# Changing a nanobody against a Patescibacteria nucleotidyltransferase

An aspartate sits partway along a helix of this nucleotidyltransferase from the Patescibacteria group, amid acidic side chains interspersed with leucines. A 116-residue nanobody is modelled against this surface. The structures and the effects of all changes come from computation, not experiment.

Target sequence: MELREKVEKIRDSLFRAVNRLTDALKQEKSEFIRDSVVQRFEFSFELCWKLMKLVLAYLGSENCNSPRECITVSAGVGLIDNPEKWLDYLELRNLSVHMYSQKMAEDVYELASDFVEDVKKLEKVVEEKLGRVLYNLEYG

Starting nanobody: EVQLVESGGGLVQAGGSLGLSCSASGLKFRSYLWGWYRQAPGKQREFVARISFMGRQSYADTVKGRFTISRDNAKNTVYLQMNSLKPEDTAVYYCSSDKNREDSYWGQGTLVTVSS

Folding the sequences together gives this model.
């Protein structure tokens, strides 16, 4: 079992999942597209908090065992800078897994582009922490 | 251009109530966390209340149970209902928006004066 390999696999899965979510958001809005956005948001969010869990473990930080705990610890160590938005995404994901409603699906659709932006920020911070480039800091 | 315009301030007797509103334009209202802050003369601006896009509310201890924040996404408006007002609630009240660390906006403020 190798944490670094698990981190890299989930990073790759998340990148592909975010691309699929982005592609759905480019389509003309319809009930099919809205439902697709909900499913892709759910899957991408699951990968996000599991990525947080694995990265925190790899870096020797405090373990976390729930989405809420992982968001909180990630904010504390600087993996994310907007924990209130991530807690809103968590609440939205919890609603989406219990039952479909038109209001929930609209909420996901309206905020999905903000979510994609925040995931891309997370991806960038993770990349920086895993493969820090000290060269620029010394010579720049 | 982003504009946040507070209204509803005024003079009210201690124990009374007052409703504030903040109308927003020039931004995607639903994408933001919305809040109220206040600043009494000679003091630092302090947190009063915040509401997330999902409706999760938080309050300063000094106003909990007396103030209620709400948002109306259809009207691009955030509200602060203030009940059981005290003279120490006298301040300029500011509406704020926050999406991330780099994307925050403030209104001009509305004065609330609570007289004994």

Numbering runs sequentially along each chain, not by an antibody scheme, and the aspartate is target D88. Each trial changes the nanobody's best design so far, called the parent.

## R101A

What happens when an arginine in CDR3 shrinks to alanine? R101A is expected to hurt. The arginine lies against target D81, and without it the model cannot place the nanobody confidently, which suggests that its reach or charge matters. The parent stays.

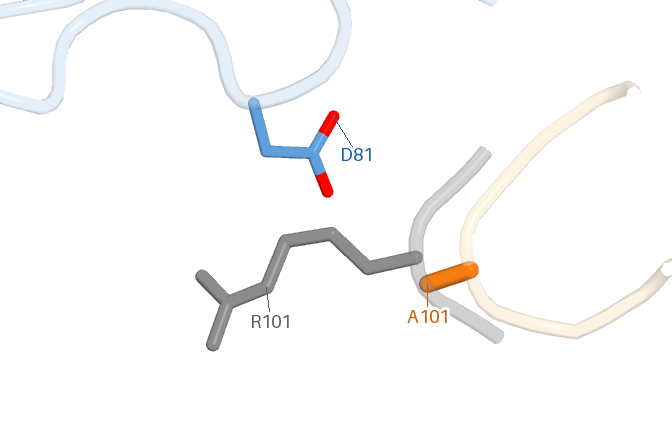
R101A near target D81, with the old side chain gray, the new one orange and target residues blue. Only one of the repeated predictions is pictured each time, with dashes for its possible hydrogen bonds; the discussion ignores those that don't recur across predictions.

## R30H

How does histidine compare with arginine in CDR1? The calculation favors R30H, which becomes the parent. Arginine forms salt bridges with target D107 and E110 but also sits near the positive target K103. Histidine instead hydrogen bonds to the E110 backbone, while binder F53 shifts its packing from target D88 to D107. Relief from charge repulsion may outweigh the lost bridges.

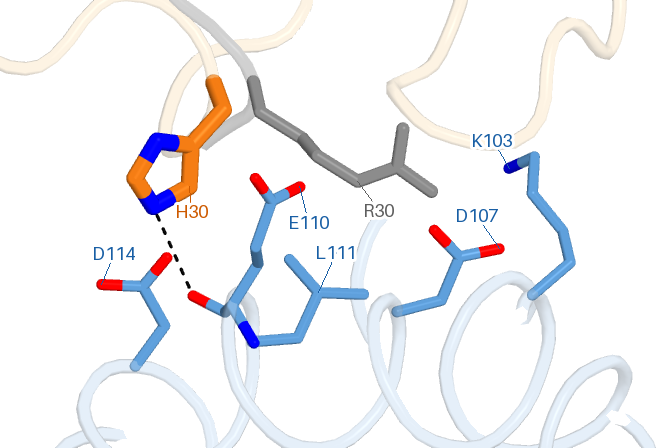
R30H with target K103, D107 and E110.

## K99Y

Can tyrosine replace a CDR3 lysine? K99Y is disfavored by the calculation and dropped. Lysine pairs with target D114 and E117, whereas tyrosine rests against target N82 and K85. That packing apparently cannot repay two salt bridges.

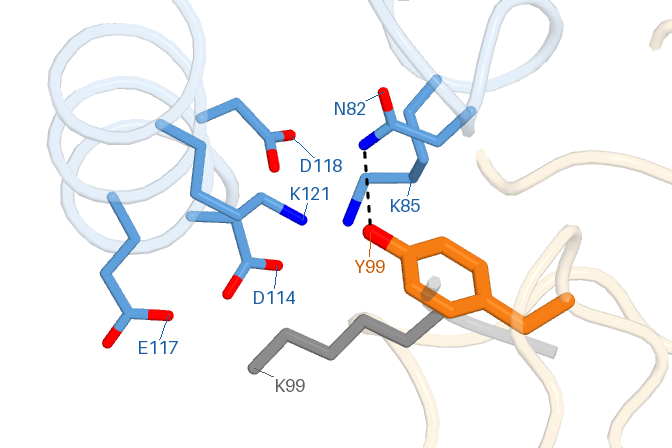
K99Y with target N82, K85, D114 and E117.

## M54L

Does CDR2 distinguish methionine from leucine? M54L is expected to make little difference, so the parent stays. Both side chains touch target D88, E91 and L92, and leucine also reaches D107. Either hydrophobic shape seems to fit.

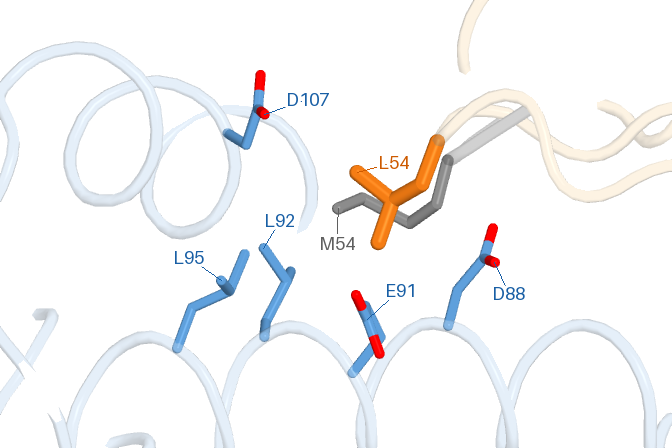
M54L with target D88, E91, L92 and D107.

## L33I+E102D

What do conservative changes in CDR1 and CDR3 do together? L33I+E102D is expected to help greatly, and both changes carry forward. Leucine 33 touches target E84, while isoleucine, branching nearer the backbone, touches K85 too. Binder position 102 has no lasting target contact before or after. A snugger fit at 33 is plausible, but the trial cannot apportion the credit.

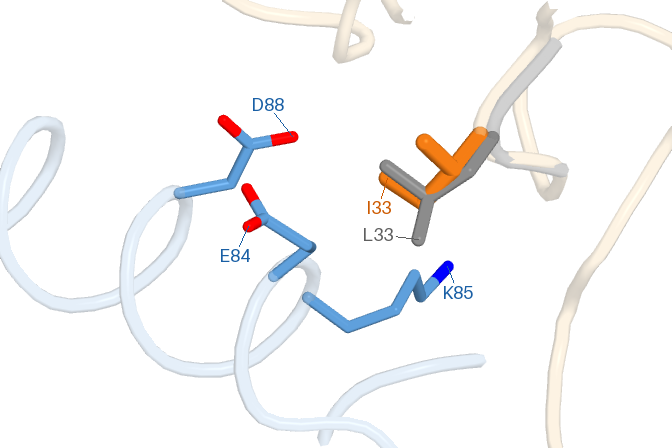
L33I with target E84, K85 and D88.

## K99Y on the updated parent

Does the new background alter the answer for tyrosine? K99Y is again expected to hurt and is set aside. It trades a salt bridge with target E117 for packing on K85 and a hydrogen bond to D118. Binder R50 also loses its bridge to target E84, and binder R101 its backbone hydrogen bond to target D81, so the cost may spread beyond one residue.

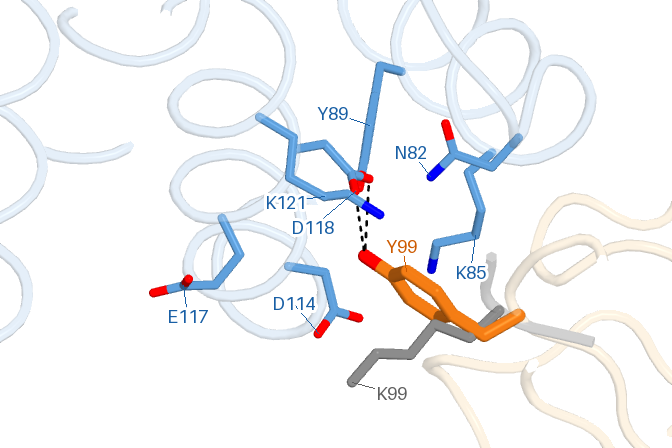
K99Y with target K85, E117 and D118.

## F53W

What about a larger ring in CDR2? The calculation strongly disfavors F53W, and phenylalanine stays. Both rings lie against target D107, E110 and L111, with the backbone hydrogen bonded to D88. However, binder H30 and R101 lose hydrogen bonds to target E110 and D81, respectively. The extra bulk may nudge the other loops out of position.

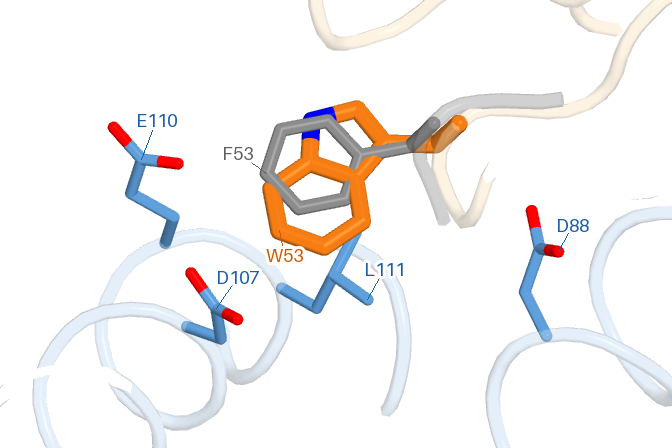
F53W with target D88, D107, E110 and L111.

## S31D

How does a CDR1 serine fare as aspartate? S31D is expected to hurt badly and is discarded. Serine hydrogen bonds to target D114 and, through its backbone, to K85; the variant has no reliable placement. Aspartate would probably press one negative charge against another at D114.

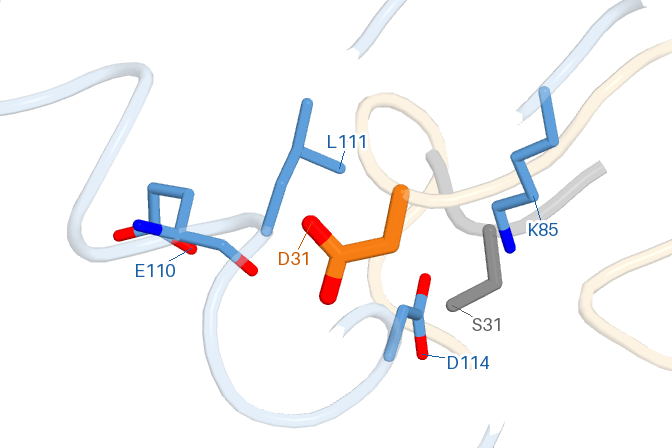
S31D with target K85 and D114.

## R56S+K99A

What follows from neutralizing one charge each in CDR2 and CDR3? R56S+K99A is heavily disfavored, leaving the parent unchanged. Binder R56 bridges to target E84, D88 and E91, hydrogen bonds to the E84 backbone and rests on L87. Binder K99 pairs with target E117. Short, neutral side chains cannot supply those bridges, and the model settles on no clear arrangement, though neither change can be blamed alone.

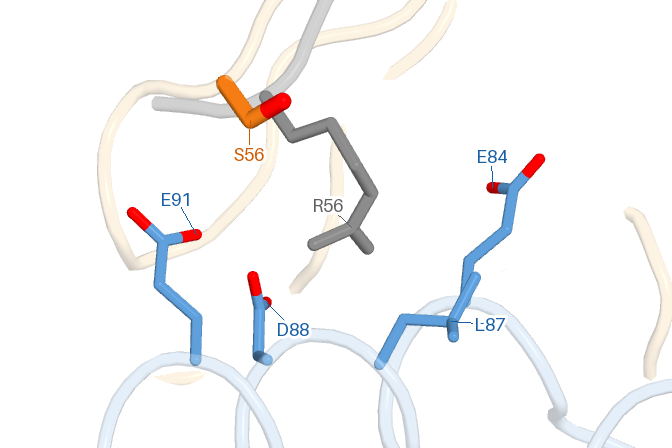
R56S with target E84, L87, D88 and E91.

## F53G

What if position 53 has no side chain? F53G is expected to hurt, so it is not kept. The backbone hydrogen bond to target D88 survives, but the ring's packing on D107, E110 and L111 vanishes. Binder M54 now touches target L111, perhaps compensating in part.

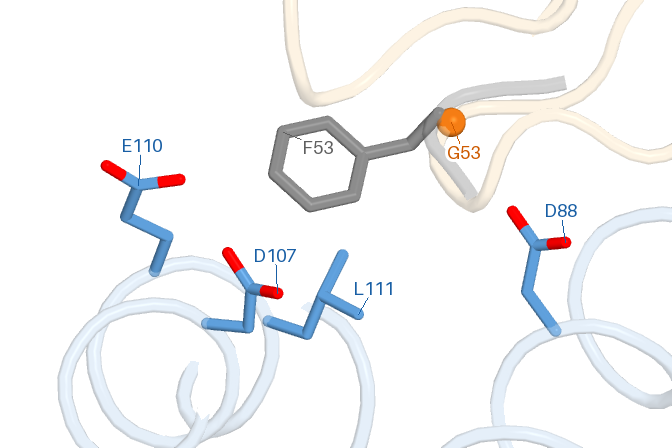
F53G with target D88, D107, E110 and L111.

## I33A

Is alanine interchangeable with isoleucine in CDR1? The calculation disfavors I33A by a wide margin, and the parent stands. Isoleucine lies against target E84 and K85, whose side chains have hydrocarbon stems despite their charged tips. A methyl group probably covers too little of them, and the complex's geometry becomes uncertain.

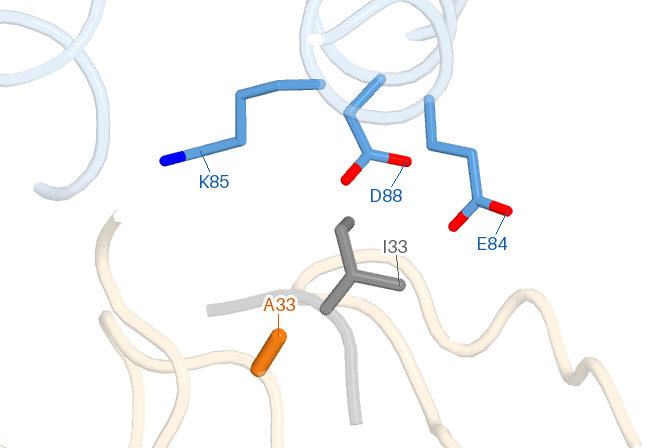
I33A with target E84, K85 and D88.

## F53M

How does a flexible chain compare with the ring at 53? F53M is expected to hurt considerably and is dropped. Methionine keeps the backbone hydrogen bond to target D88 and the L111 contact, but leaves D107 and E110 for K85, D88 and Y89. Binder H30 loses its hydrogen bond to target E110, and binder M54 its contact with target E91. Together, the variants at 53 suggest that shape matters as well as hydrophobicity.

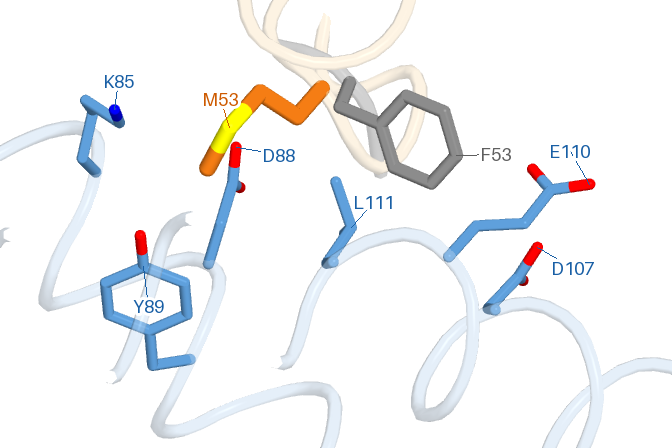
F53M with target K85, D88, Y89, D107, E110 and L111.

## S52N+R56K

What comes of two CDR2 changes that preserve polarity and charge? S52N+R56K is strongly disfavored by the calculation and goes no further. In the parent, binder S52 hydrogen bonds to target D88 while binder R56 spans target E84, D88 and E91. The variant cannot be positioned with confidence. Asparagine may crowd D88, or lysine may lack arginine's breadth for several partners; the trial cannot separate these.

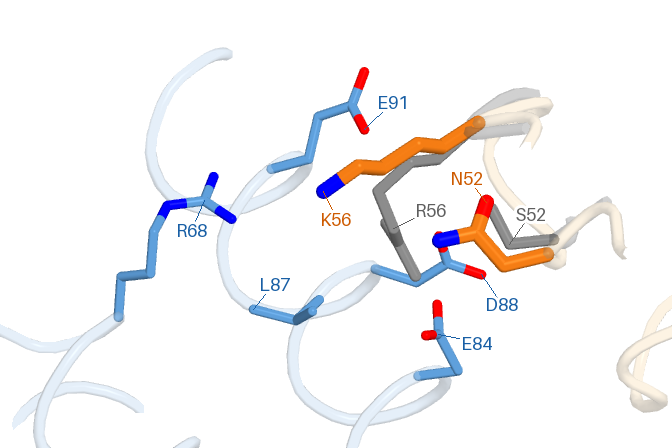
S52N+R56K laid onto the earlier design's pose, with target E84, L87, D88 and E91.

## I33W+R56E

What about more bulk in CDR1 with a charge reversal in CDR2? I33W+R56E is expected to hurt severely, and neither change is kept. No dependable model of the complex emerges. Tryptophan may overfill isoleucine's place against target E84 and K85, while glutamate would face the three acids that arginine pairs with. Either could be responsible.

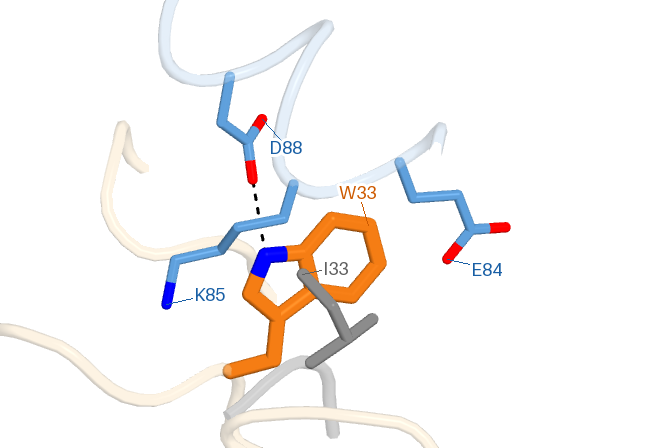
I33W with target E84, K85 and D88.

## S31Y

Can tyrosine's hydroxyl stand in for serine's? The calculation heavily disfavors S31Y, so serine remains. The nanobody shifts, and position 31 abandons target K85 and D114 to hydrogen bond with D107 and pack on D107 and E110. Binder K28 gains a salt bridge to target E110, but binder H30 and F53 lose contacts there and binder I33 leaves target E84. Binder R56 also approaches the like-charged target R68. The ring seems too large for the original fit.

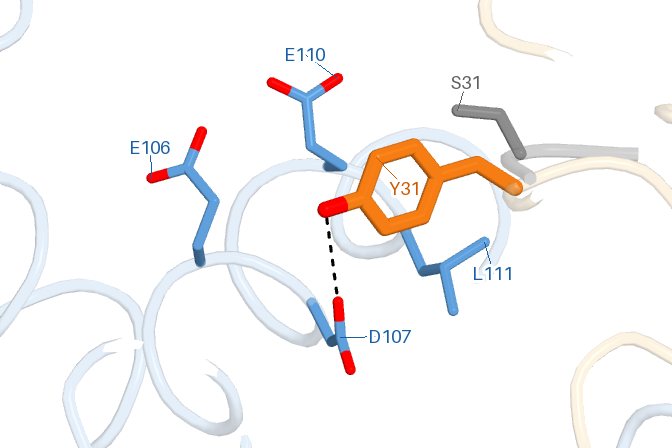
S31Y with target D107 and E110, the old binder laid onto the new pose.

## S52E

How does glutamate do at CDR2 position 52? S52E is expected to hurt a great deal, and the parent is retained. Serine hydrogen bonds to target D88, whereas the variant's placement is unresolved. A longer, negative side chain probably both crowds and repels that aspartate.

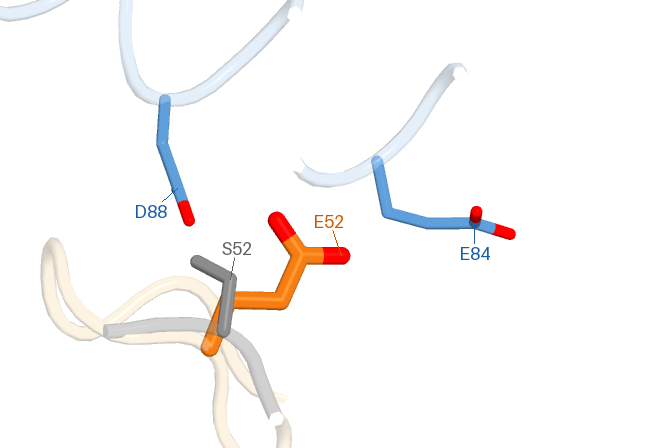
S52E with target E84 and D88.

## D98Y

What happens when a CDR3 aspartate becomes tyrosine? D98Y is favored by the calculation and becomes the parent. Aspartate makes no persistent target contact, while tyrosine hydrogen bonds to target D81 and lies against N82. Binder H30 loses its hydrogen bond to the target E110 backbone, though it bonds to that residue's side chain. New contacts and one less negative charge near an acidic surface may both contribute.

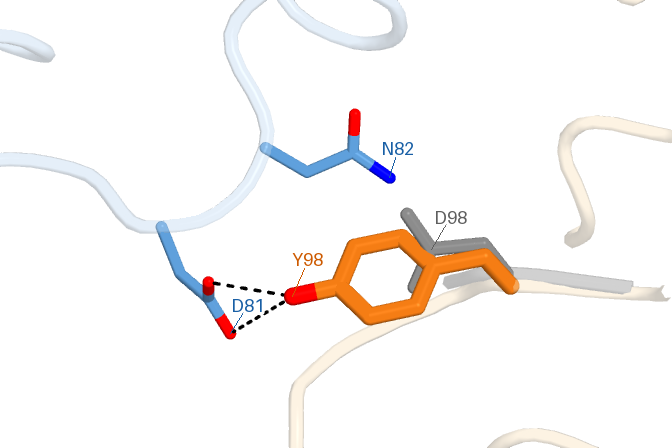
D98Y with target D81 and N82.

## H30R+K99Y

How does restoring arginine at 30 combine with tyrosine at 99? H30R+K99Y is expected to hurt substantially and is discarded. Arginine forms a salt bridge with target E110, replacing histidine's hydrogen bond and packing. Tyrosine bonds to the target D114 backbone, giving up lysine's bridge to E117 and backbone bond to N82. Binder Y98 moves its hydrogen bond to the target D81 backbone, binder R101 loses its bond to D81, and binder F53 leaves target E110. Earlier trials suggest that both changes could contribute.

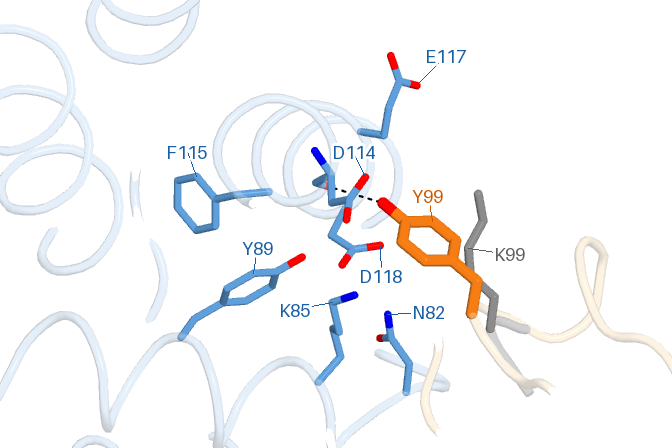
K99Y with target N82, D114 and E117.

## R30H+L33I+D98Y+E102D

The best design overall carries these four changes. The calculation strongly favors it over the start and models its interface confidently.

Final nanobody: EVQLVESGGGLVQAGGSLGLSCSASGLKFHSYIWGWYRQAPGKQREFVARISFMGRQSYADTVKGRFTISRDNAKNTVYLQMNSLKPEDTAVYYCSSYKNRDDSYWGQGTLVTVSS

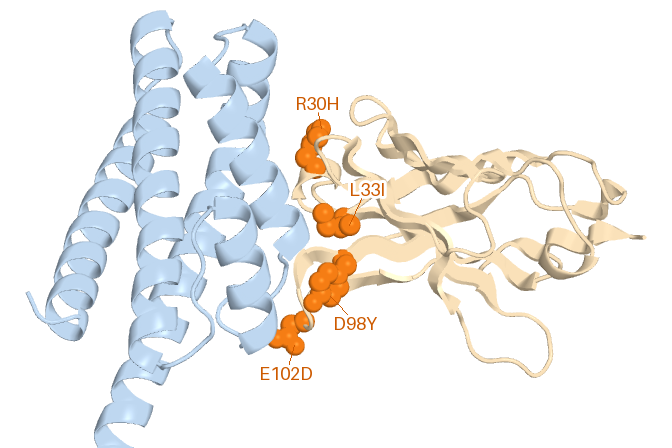
The final complex, with the target pale blue, the binder pale orange and side chains that differ from the start as orange spheres.

## What this target wants from a binder

The predictions favor a CDR2 built around target D88: a small serine at binder position 52, phenylalanine at 53 against target L111, and methionine or leucine at 54. Arginine at 56 appears suited to the nearby acids, although it is only ever changed alongside another residue.

In CDR1, they favor histidine over arginine at 30, serine at 31 beside target D114, and a medium hydrophobic side chain at 33 against target E84 and K85. In CDR3, they favor tyrosine at 98 and arginine at 101 near target D81, with lysine at 99 facing target E117.

The changes to avoid, by these predictions, are acids at 31 or 52, tyrosine at 31 or 99, alanine at 33 or 101, and tryptophan, methionine or glycine at 53. Positive charge seems to suit this acidic surface where it meets acids and keeps clear of the target's own basic residues.